Design review of a minibinder against a Paracoccaceae plasmid stabilization protein

The binder covered a helical surface on a plasmid stabilization protein from Paracoccaceae, where leucine, isoleucine, alanine and methionine side chains formed a nonpolar patch with acidic residues beside it.

Target sequence: MTAVVVSPAAEADLGAIIDHYLVAAGIEVAAGFMTAWDRCMAHLEDFPASGSPRLAEPLDLSELRVWPVKGFPQLALYTESESAVILLRVLHSARDLPFALRD

Starting sequence of the 90-residue minibinder: MLSKKEREELAEEIKELVKEQAGGSSEYEEEIIELVEAAAKTGLILNLYNNFKTLYEASKDMPEEEVNIDFPALLAALEEKYEEAEAKKQ

The predicted pose of the binder on its target:
């Protein structure tokens, strides 16, 4: 079983996402996101190579993979090391991803 | 990082504080309880204090009859619990 390590940047992303949903959509939606995120982490623990590598080249991150948070527009951006999945960012596919591609 | 057992214990303490600061059972209170439970499962419970601050600010735009929780008292009690949890990690 591969451990999932959440980076400080990914932690900050998750906090901001929860705050956003609490304000914009309410408590039930925010809790739903937390549940979907738990399932996302569990999936990556079991299948760390399952994420799409399609953003690796545009972002010049050769080991980068992307997995969606099911039911939500967020994507988990991560890399895989020998012993762990390293979560780098959790970004909105439409709003945040174009910004990430510029930088 | 809190273990699963520690997260569950903290979640129970937080849920008790929410119930103590509520003026009675309500759908809003029940939704908050569900949020705490989800946070405990995901390890996001350490950020929950900030989420409660966000909820307090959002509650100011809600009808008073829908919000039956004393957020200032709740936040003060939560701050104490998070200070205790942080001290145990040292």
């Amino acid at each position: 079983m591969t451990a999932v390590v959440v980076s400080p940047a990914a932690e900050a992303d998750l906090g901001a996402i929860i705050d956003h949903y609490l304000v914009a959509a309410g408590i039930e939606v925010a809790a739903g996101f937390m549940t979907a995120w738990d399932r996302c982490m569990a999936h990556l623990e079991d299948f760390p190579a399952s994420g799409s590598p399609r953003l690796a080249e545009p972002l010049d991150l050769s080991e980068l993979r992307v997995w969606p948070v099911k039911g939500f527009p967020q994507l988990a951006l991560y890399t895989e090391s020998e012993s762990a999945v390293i979560l780098l960012r959790v970004l909105h596919s439409a709003r945040d991803l174009p910004f990430a591609l510029r930088d | 990082m809190l273990s699963k057992k520690e997260r569950e214990e903290l979640a129970e303490e937080i849920k008790e504080l929410v119930k103590e600061q509520a003026g009675g059972s309500s759908e809003y209170e029940e939704e908050i309880i569900e949020l705490v439970e989800a946070a405990a499962k995901t390890g996001l419970i350490l950020n929950l204090y900030n989420n409660f601050k966000t909820l307090y600010e959002a509650s100011k735009d809600m009808p008073e009859e829908e919000v039956n929780i004393d957020f200032p008292a709740l936040l003060a009690a939560l701050e104490e619990k998070y200070e205790e949890a942080e001290a145990k990690k040292q």

At the start, the binder's second helix lay along target Ile27, Ala30, Ala31, Met34 and Asp38, while its third helix also reached target Leu14, Asp19 and Leu22. Each candidate was built from the current lead and compared with it. Nothing here was measured: the structures were predicted, and the effect of each sequence change was inferred from the computed interface.

The first candidate was T42M+N51T. Binder Thr42, in the second helix, had rested against target Met34 and Asp38, and binder Asn51, in the third, had hydrogen-bonded to target Asp19 and touched Leu22. Predicted affinity was far lower than for the starting design. No reliable binding arrangement emerged, so crowding at position 42 and loss of the hydrogen bond both remained possible causes.

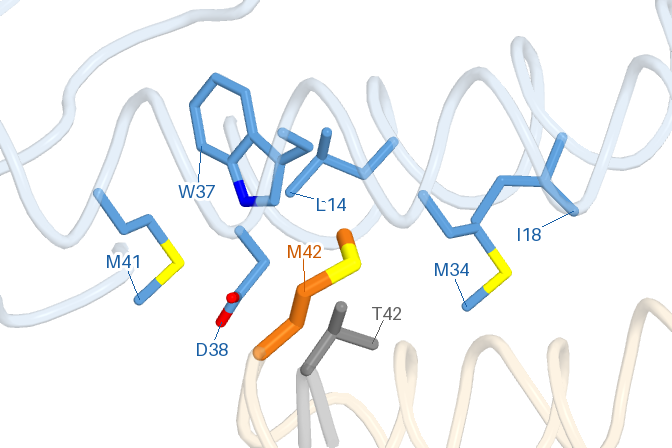
Binder T42M near target Met34, Trp37 and Asp38, with the old side chain gray, the new one orange and target residues blue. Only one of the repeated predictions is pictured each time, with dashes for its possible hydrogen bonds; the description keeps to bonds found in a majority of the models.

A38L+T54F enlarged binder Ala38, which had touched target Met34 from the second helix, and binder Thr54, which had hydrogen-bonded to target Asp19 from the third. The pair was expected to hurt badly, and the binder could not be placed with confidence. Phenylalanine lacks threonine's hydroxyl, and either larger side chain may have been hard to fit.

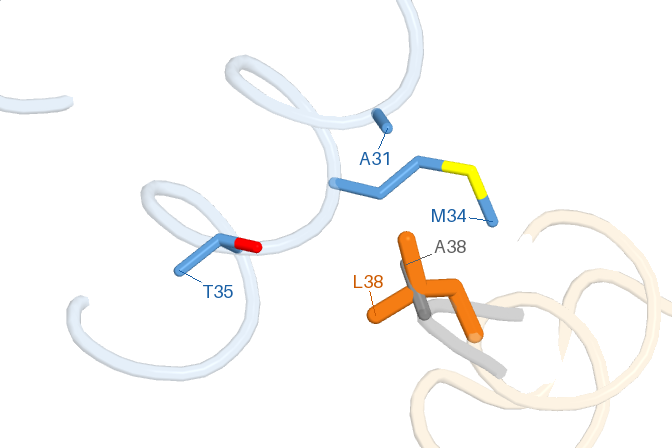
Binder A38L beside target Ala31, Met34 and Thr35.

T42S removed a methyl group from the binder threonine lying against target Met34 and Asp38. It came out ahead in the prediction and became the current lead. Serine kept both contacts, so the contacts alone did not explain the gain. A smaller side chain that retained the hydroxyl may have fitted more easily into a tight, partly polar spot.

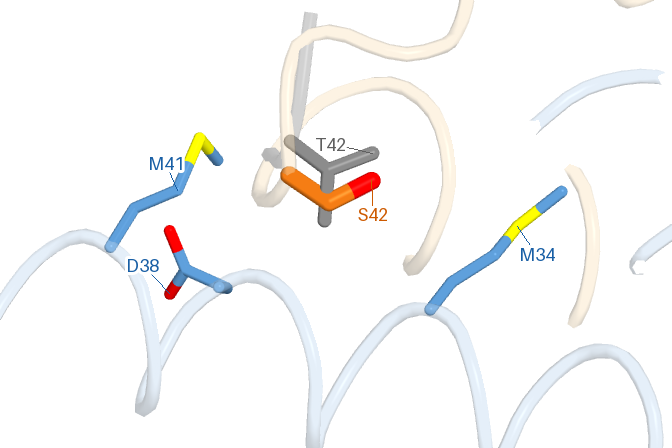
Binder T42S with target Met34, Asp38 and Met41.

S42H put an imidazole ring in place of that serine, next to target Met34 and Asp38. The substitution was predicted to be highly damaging, and it left no dependable model of the complex. The likely reason was too little room for a ring.

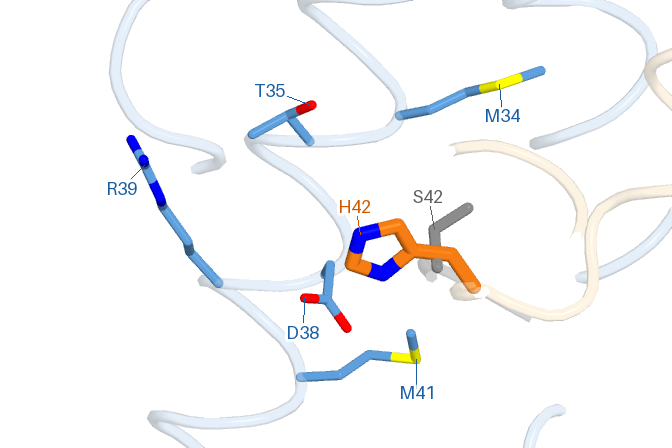
Binder S42H, laid onto the earlier design's pose, near target Met34, Thr35 and Asp38.

S42M+L44M changed the same serine together with binder Leu44, a third-helix residue that had sat against target Leu14 and Met34. This candidate scored far below the current lead, with its placement unresolved. Methionine preserved the nonpolar character of position 44 but added length at 42. Crowding there was plausible, though the two effects were not separated.

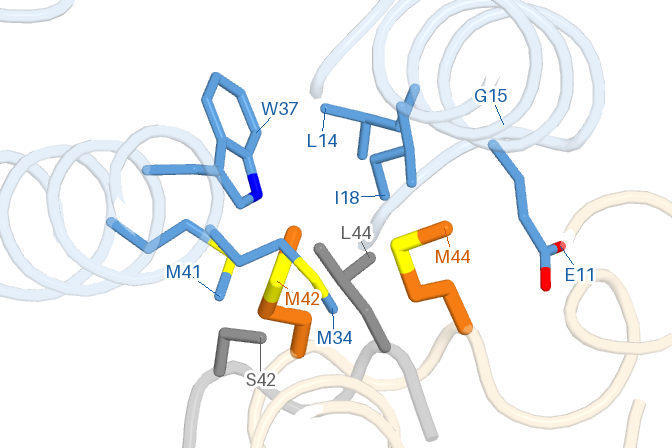
Binder S42M+L44M among target Leu14, Ile18, Met34 and Trp37.

N51S+Y82F shortened binder Asn51, the partner of target Asp19 and Leu22, and removed the hydroxyl from binder Tyr82, a fourth-helix residue with no consistent target contact. Predicted affinity was higher, and both substitutions joined T42S in the current lead. Ser51 gave up the hydrogen bond and only grazed target Ile18 and Leu22, but salt bridges appeared from binder Lys41 to target Asp38 and from binder Lys89 to target Glu11. The binder may have settled into a position that paired those charges, although neither substitution could be credited alone.

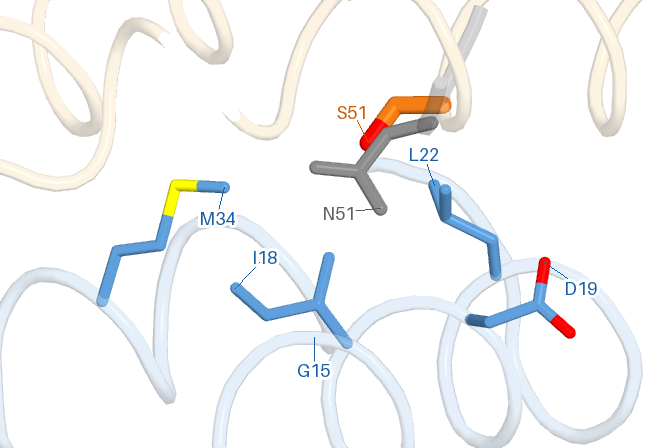
Binder N51S near target Ile18, Asp19 and Leu22.

A38V added two methyl groups to binder Ala38, which by then touched target Ala31 and Met34. It was predicted to be tolerated, about level with the current lead, and was not carried forward. Valine kept target Met34 and traded Ala31 for Thr35, apparently an even exchange.

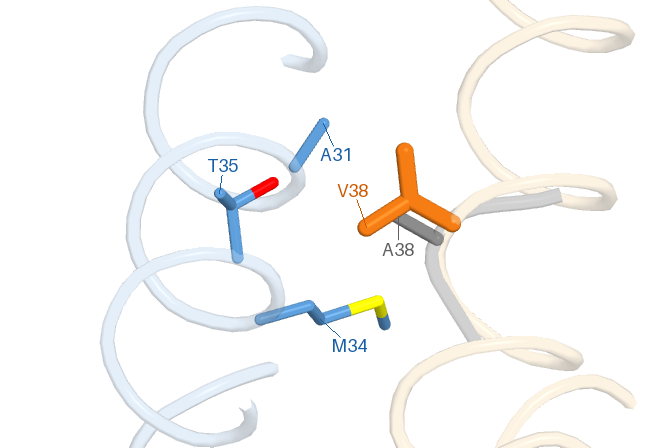
Binder A38V with target Ala31, Met34 and Thr35.

S42R introduced a long, positively charged side chain where binder Ser42 had met target Met34 and Asp38. The candidate fell far behind in the prediction and had no well-defined bound position. Arginine could in principle pair with the aspartate, but, as with histidine, size seemed to matter more.

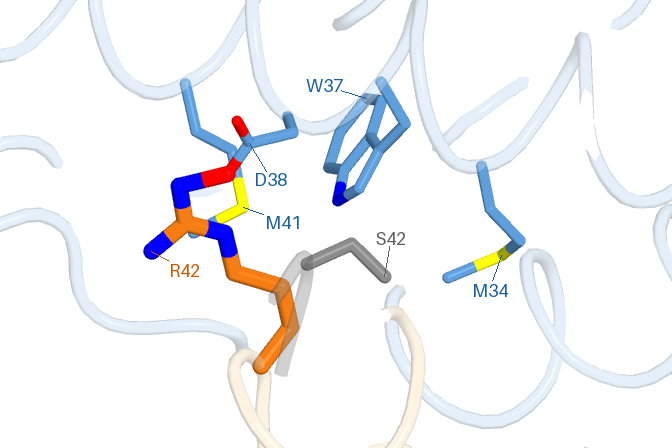
Binder S42R beside target Met34, Trp37, Asp38 and Met41.

A38G took away the binder methyl group that had rested on target Ala31 and Met34. Predicted affinity was much lower. Glycine made only glancing contact with target Met34, and the salt bridge from binder Lys41 to target Asp38 disappeared. Lost packing probably contributed, as may glycine's tendency to loosen a helix.

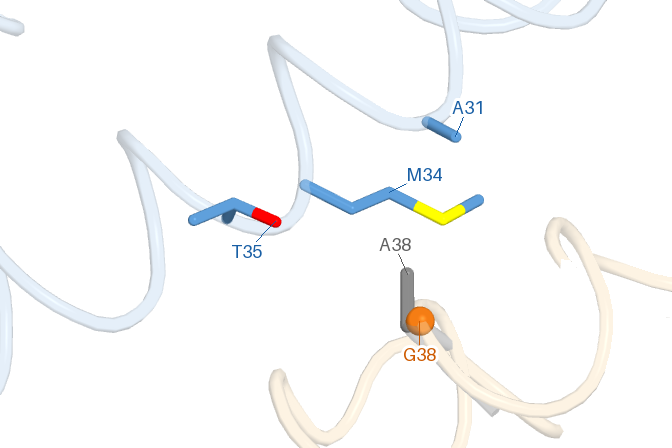
Binder A38G near target Ala31, Met34 and Thr35.

A38E+L44D placed acids at binder Ala38, next to target Ala31 and Met34, and at binder Leu44, which in the current lead lay among target Leu14, Ile18, Met34 and Trp37. The combination was predicted to be severely damaging and gave no trustworthy complex. Burying charge against nonpolar side chains is costly, and that penalty could have applied at either position.

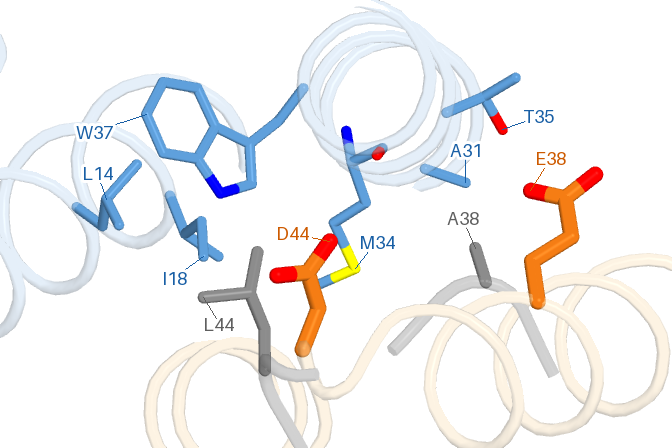
Binder A38E+L44D, laid onto the earlier design's pose, with target Leu14, Ile18, Ala31, Met34 and Trp37.

L35V+N47E altered binder Leu35, which had spanned target Ile27, Ala30, Ala31 and Met34 from the second helix, and binder Asn47, which had brushed target Glu11 and Gly15 from the third. It scored far below the current lead. Val35 no longer reached target Ala30, while Glu47 met target Gly15 and Ile18, and binder Glu34 picked up target Ala31. The binder also lost its Lys41 salt bridge to target Asp38, its Ser42 contact with target Met34 and its Thr54 hydrogen bond to target Asp19. The shorter valine, or a new acid near target Glu11, may have shifted the whole interface.

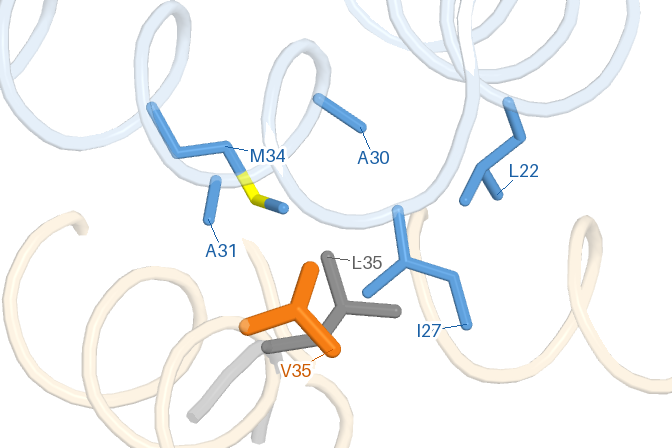
Binder L35V facing target Ile27, Ala30, Ala31 and Met34.

S51T+K89M changed binder Ser51, in light contact with target Ile18 and Leu22, and binder Lys89, the fourth-helix partner of target Glu11. The pair was expected to hurt, though less than the earlier setbacks. Thr51 skimmed target Ile18, Asp19 and Leu22, and Met89 made no lasting contact. The missing salt bridge was the simplest explanation, but a cost from threonine could not be excluded.

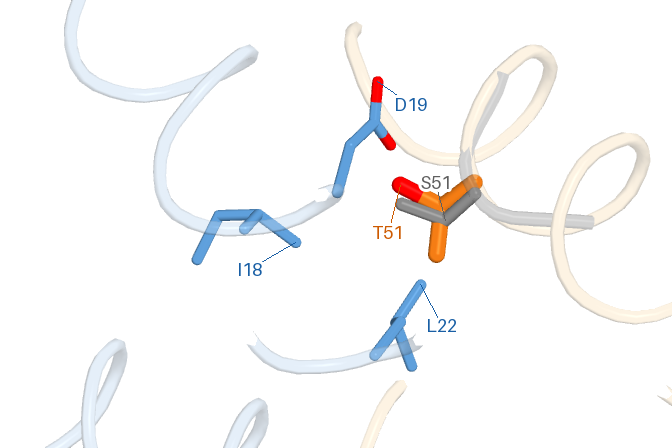
Binder S51T with target Ile18, Asp19 and Leu22.

L35M put a flexible, unbranched side chain where binder Leu35 had covered target Ile27, Ala30, Ala31 and Met34. Predicted affinity was essentially unchanged, and leucine stayed. Methionine held all of those contacts except Ala30, which suggested that a similar nonpolar volume was enough and that touching Ala30 was not essential.

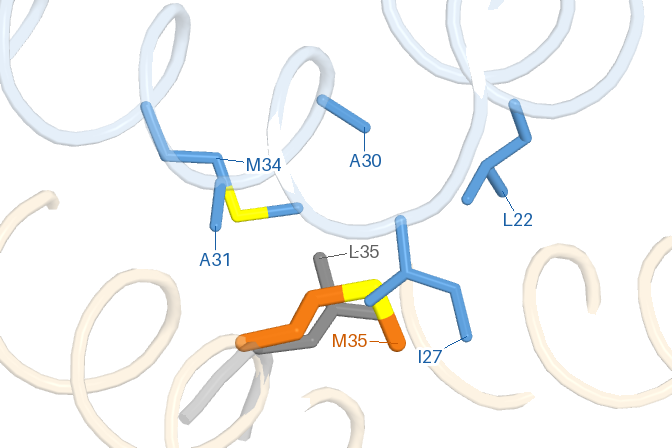
Binder L35M beside target Ile27, Ala30, Ala31 and Met34.

E31V+L44P replaced binder Glu31, a second-helix residue that had touched target Ile27 close to the like charge of Glu28, and binder Leu44, in its cluster of target Leu14, Ile18, Met34 and Trp37. This candidate came out far behind in the prediction, without a convincing docked structure. Proline probably disturbed the third helix and removed leucine's packing, which would have hidden any benefit of easing the charge repulsion.

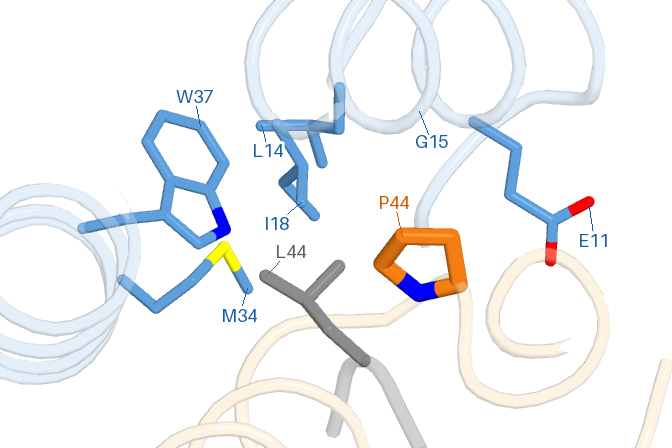
Binder L44P among target Leu14, Ile18, Met34 and Trp37.

L55K brought a charge to binder Leu55, which had leaned on target Leu22 and Ile27 from the third helix. The substitution was expected to hurt greatly, and the binder's position became uncertain. Both target neighbours were nonpolar, so the lysine's charged tip probably had nothing to compensate it for leaving water.

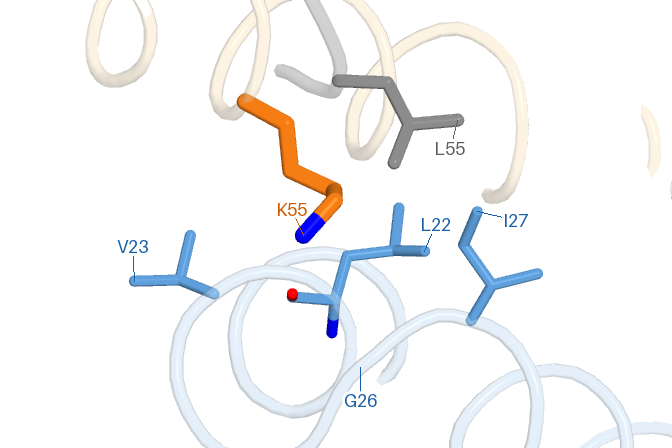
Binder L55K, laid onto the earlier design's pose, near target Leu22, Val23 and Ile27.

A38I+L44A added bulk at binder Ala38, against target Ala31 and Met34, and trimmed binder Leu44, against target Leu14, Ile18, Met34 and Trp37. Predicted affinity dropped steeply, and no credible binding mode was found. Alanine would probably have left a gap where leucine had been, while isoleucine may have overfilled a space that had accepted valine.

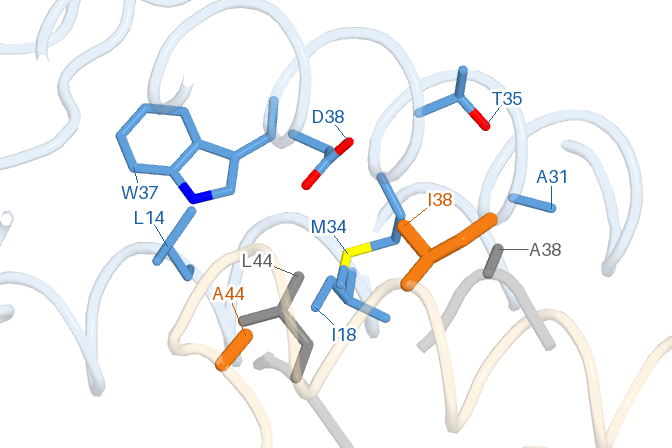
Binder A38I+L44A with target Leu14, Ile18, Ala31, Met34 and Trp37.

N47L+A58L placed two leucines on the binder's third helix, where Asn47 had made faint contact with target Glu11 and Gly15 and Ala58 had had no regular partner. The pair was predicted to be advantageous and became the current lead. Leu47 settled against target Glu11 and Leu14, and Leu58 reached target Val23, although binder Leu55 lost touch with target Leu22. Extending nonpolar coverage in both directions along the helix was the likely benefit, with each leucine's share unknown.

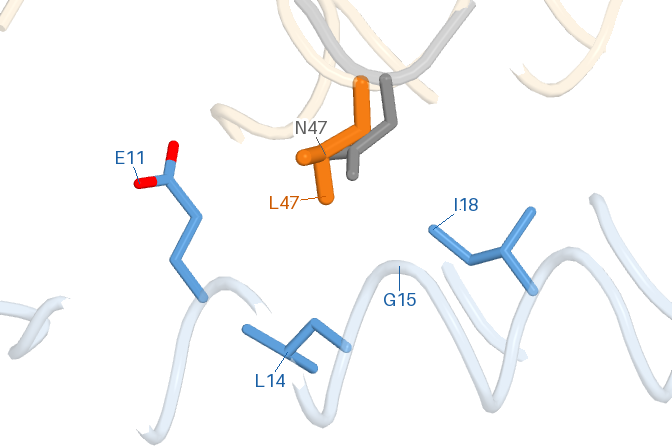
Binder N47L beside target Glu11, Leu14, Gly15 and Ile18.

The best design overall carried T42S+N47L+N51S+A58L+Y82F. It scored far above the starting design, and its interface was predicted with confidence.

Final sequence: MLSKKEREELAEEIKELVKEQAGGSSEYEEEIIELVEAAAKSGLILLLYNSFKTLYELSKDMPEEEVNIDFPALLAALEEKFEEAEAKKQ

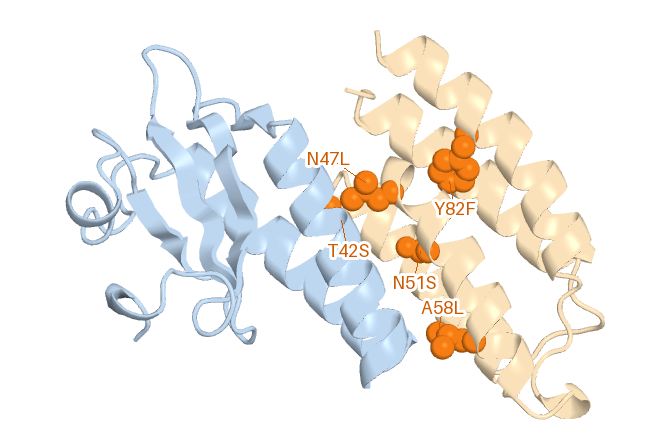
The whole final complex, with the target pale blue, the binder pale orange and side chains that differ from the start as orange spheres.

The predictions favored a binder with a nonpolar core: Leu35 across target Ile27 to Met34, Leu44 among target Leu14, Ile18, Met34 and Trp37, and Leu55 on target Ile27. Methionine served about as well at position 35. Every candidate that changed Leu44 fell far behind, though each also carried a second substitution. Binder Tyr28 and Glu31 added packing on target Ile27, binder Ala39 did so on target Met34, and leucines at 47 and 58 were favored as a pair. Near target Met34 the preference was for small side chains, with alanine or valine at binder position 38 and serine ahead of threonine at 42.

Around that core, the favored design offered polar partners to the target's acids, with binder Lys41 for Asp38, Thr54 for Asp19 and Lys89 for Glu11. Single substitutions argued most clearly against bulky residues at binder position 42, glycine at 38 and lysine at 55. Paired substitutions suggested, less firmly, avoiding an acid, proline or alanine at 44, anything larger than valine at 38, and the loss of the side chains that paired with the target's acids at 54 and 89.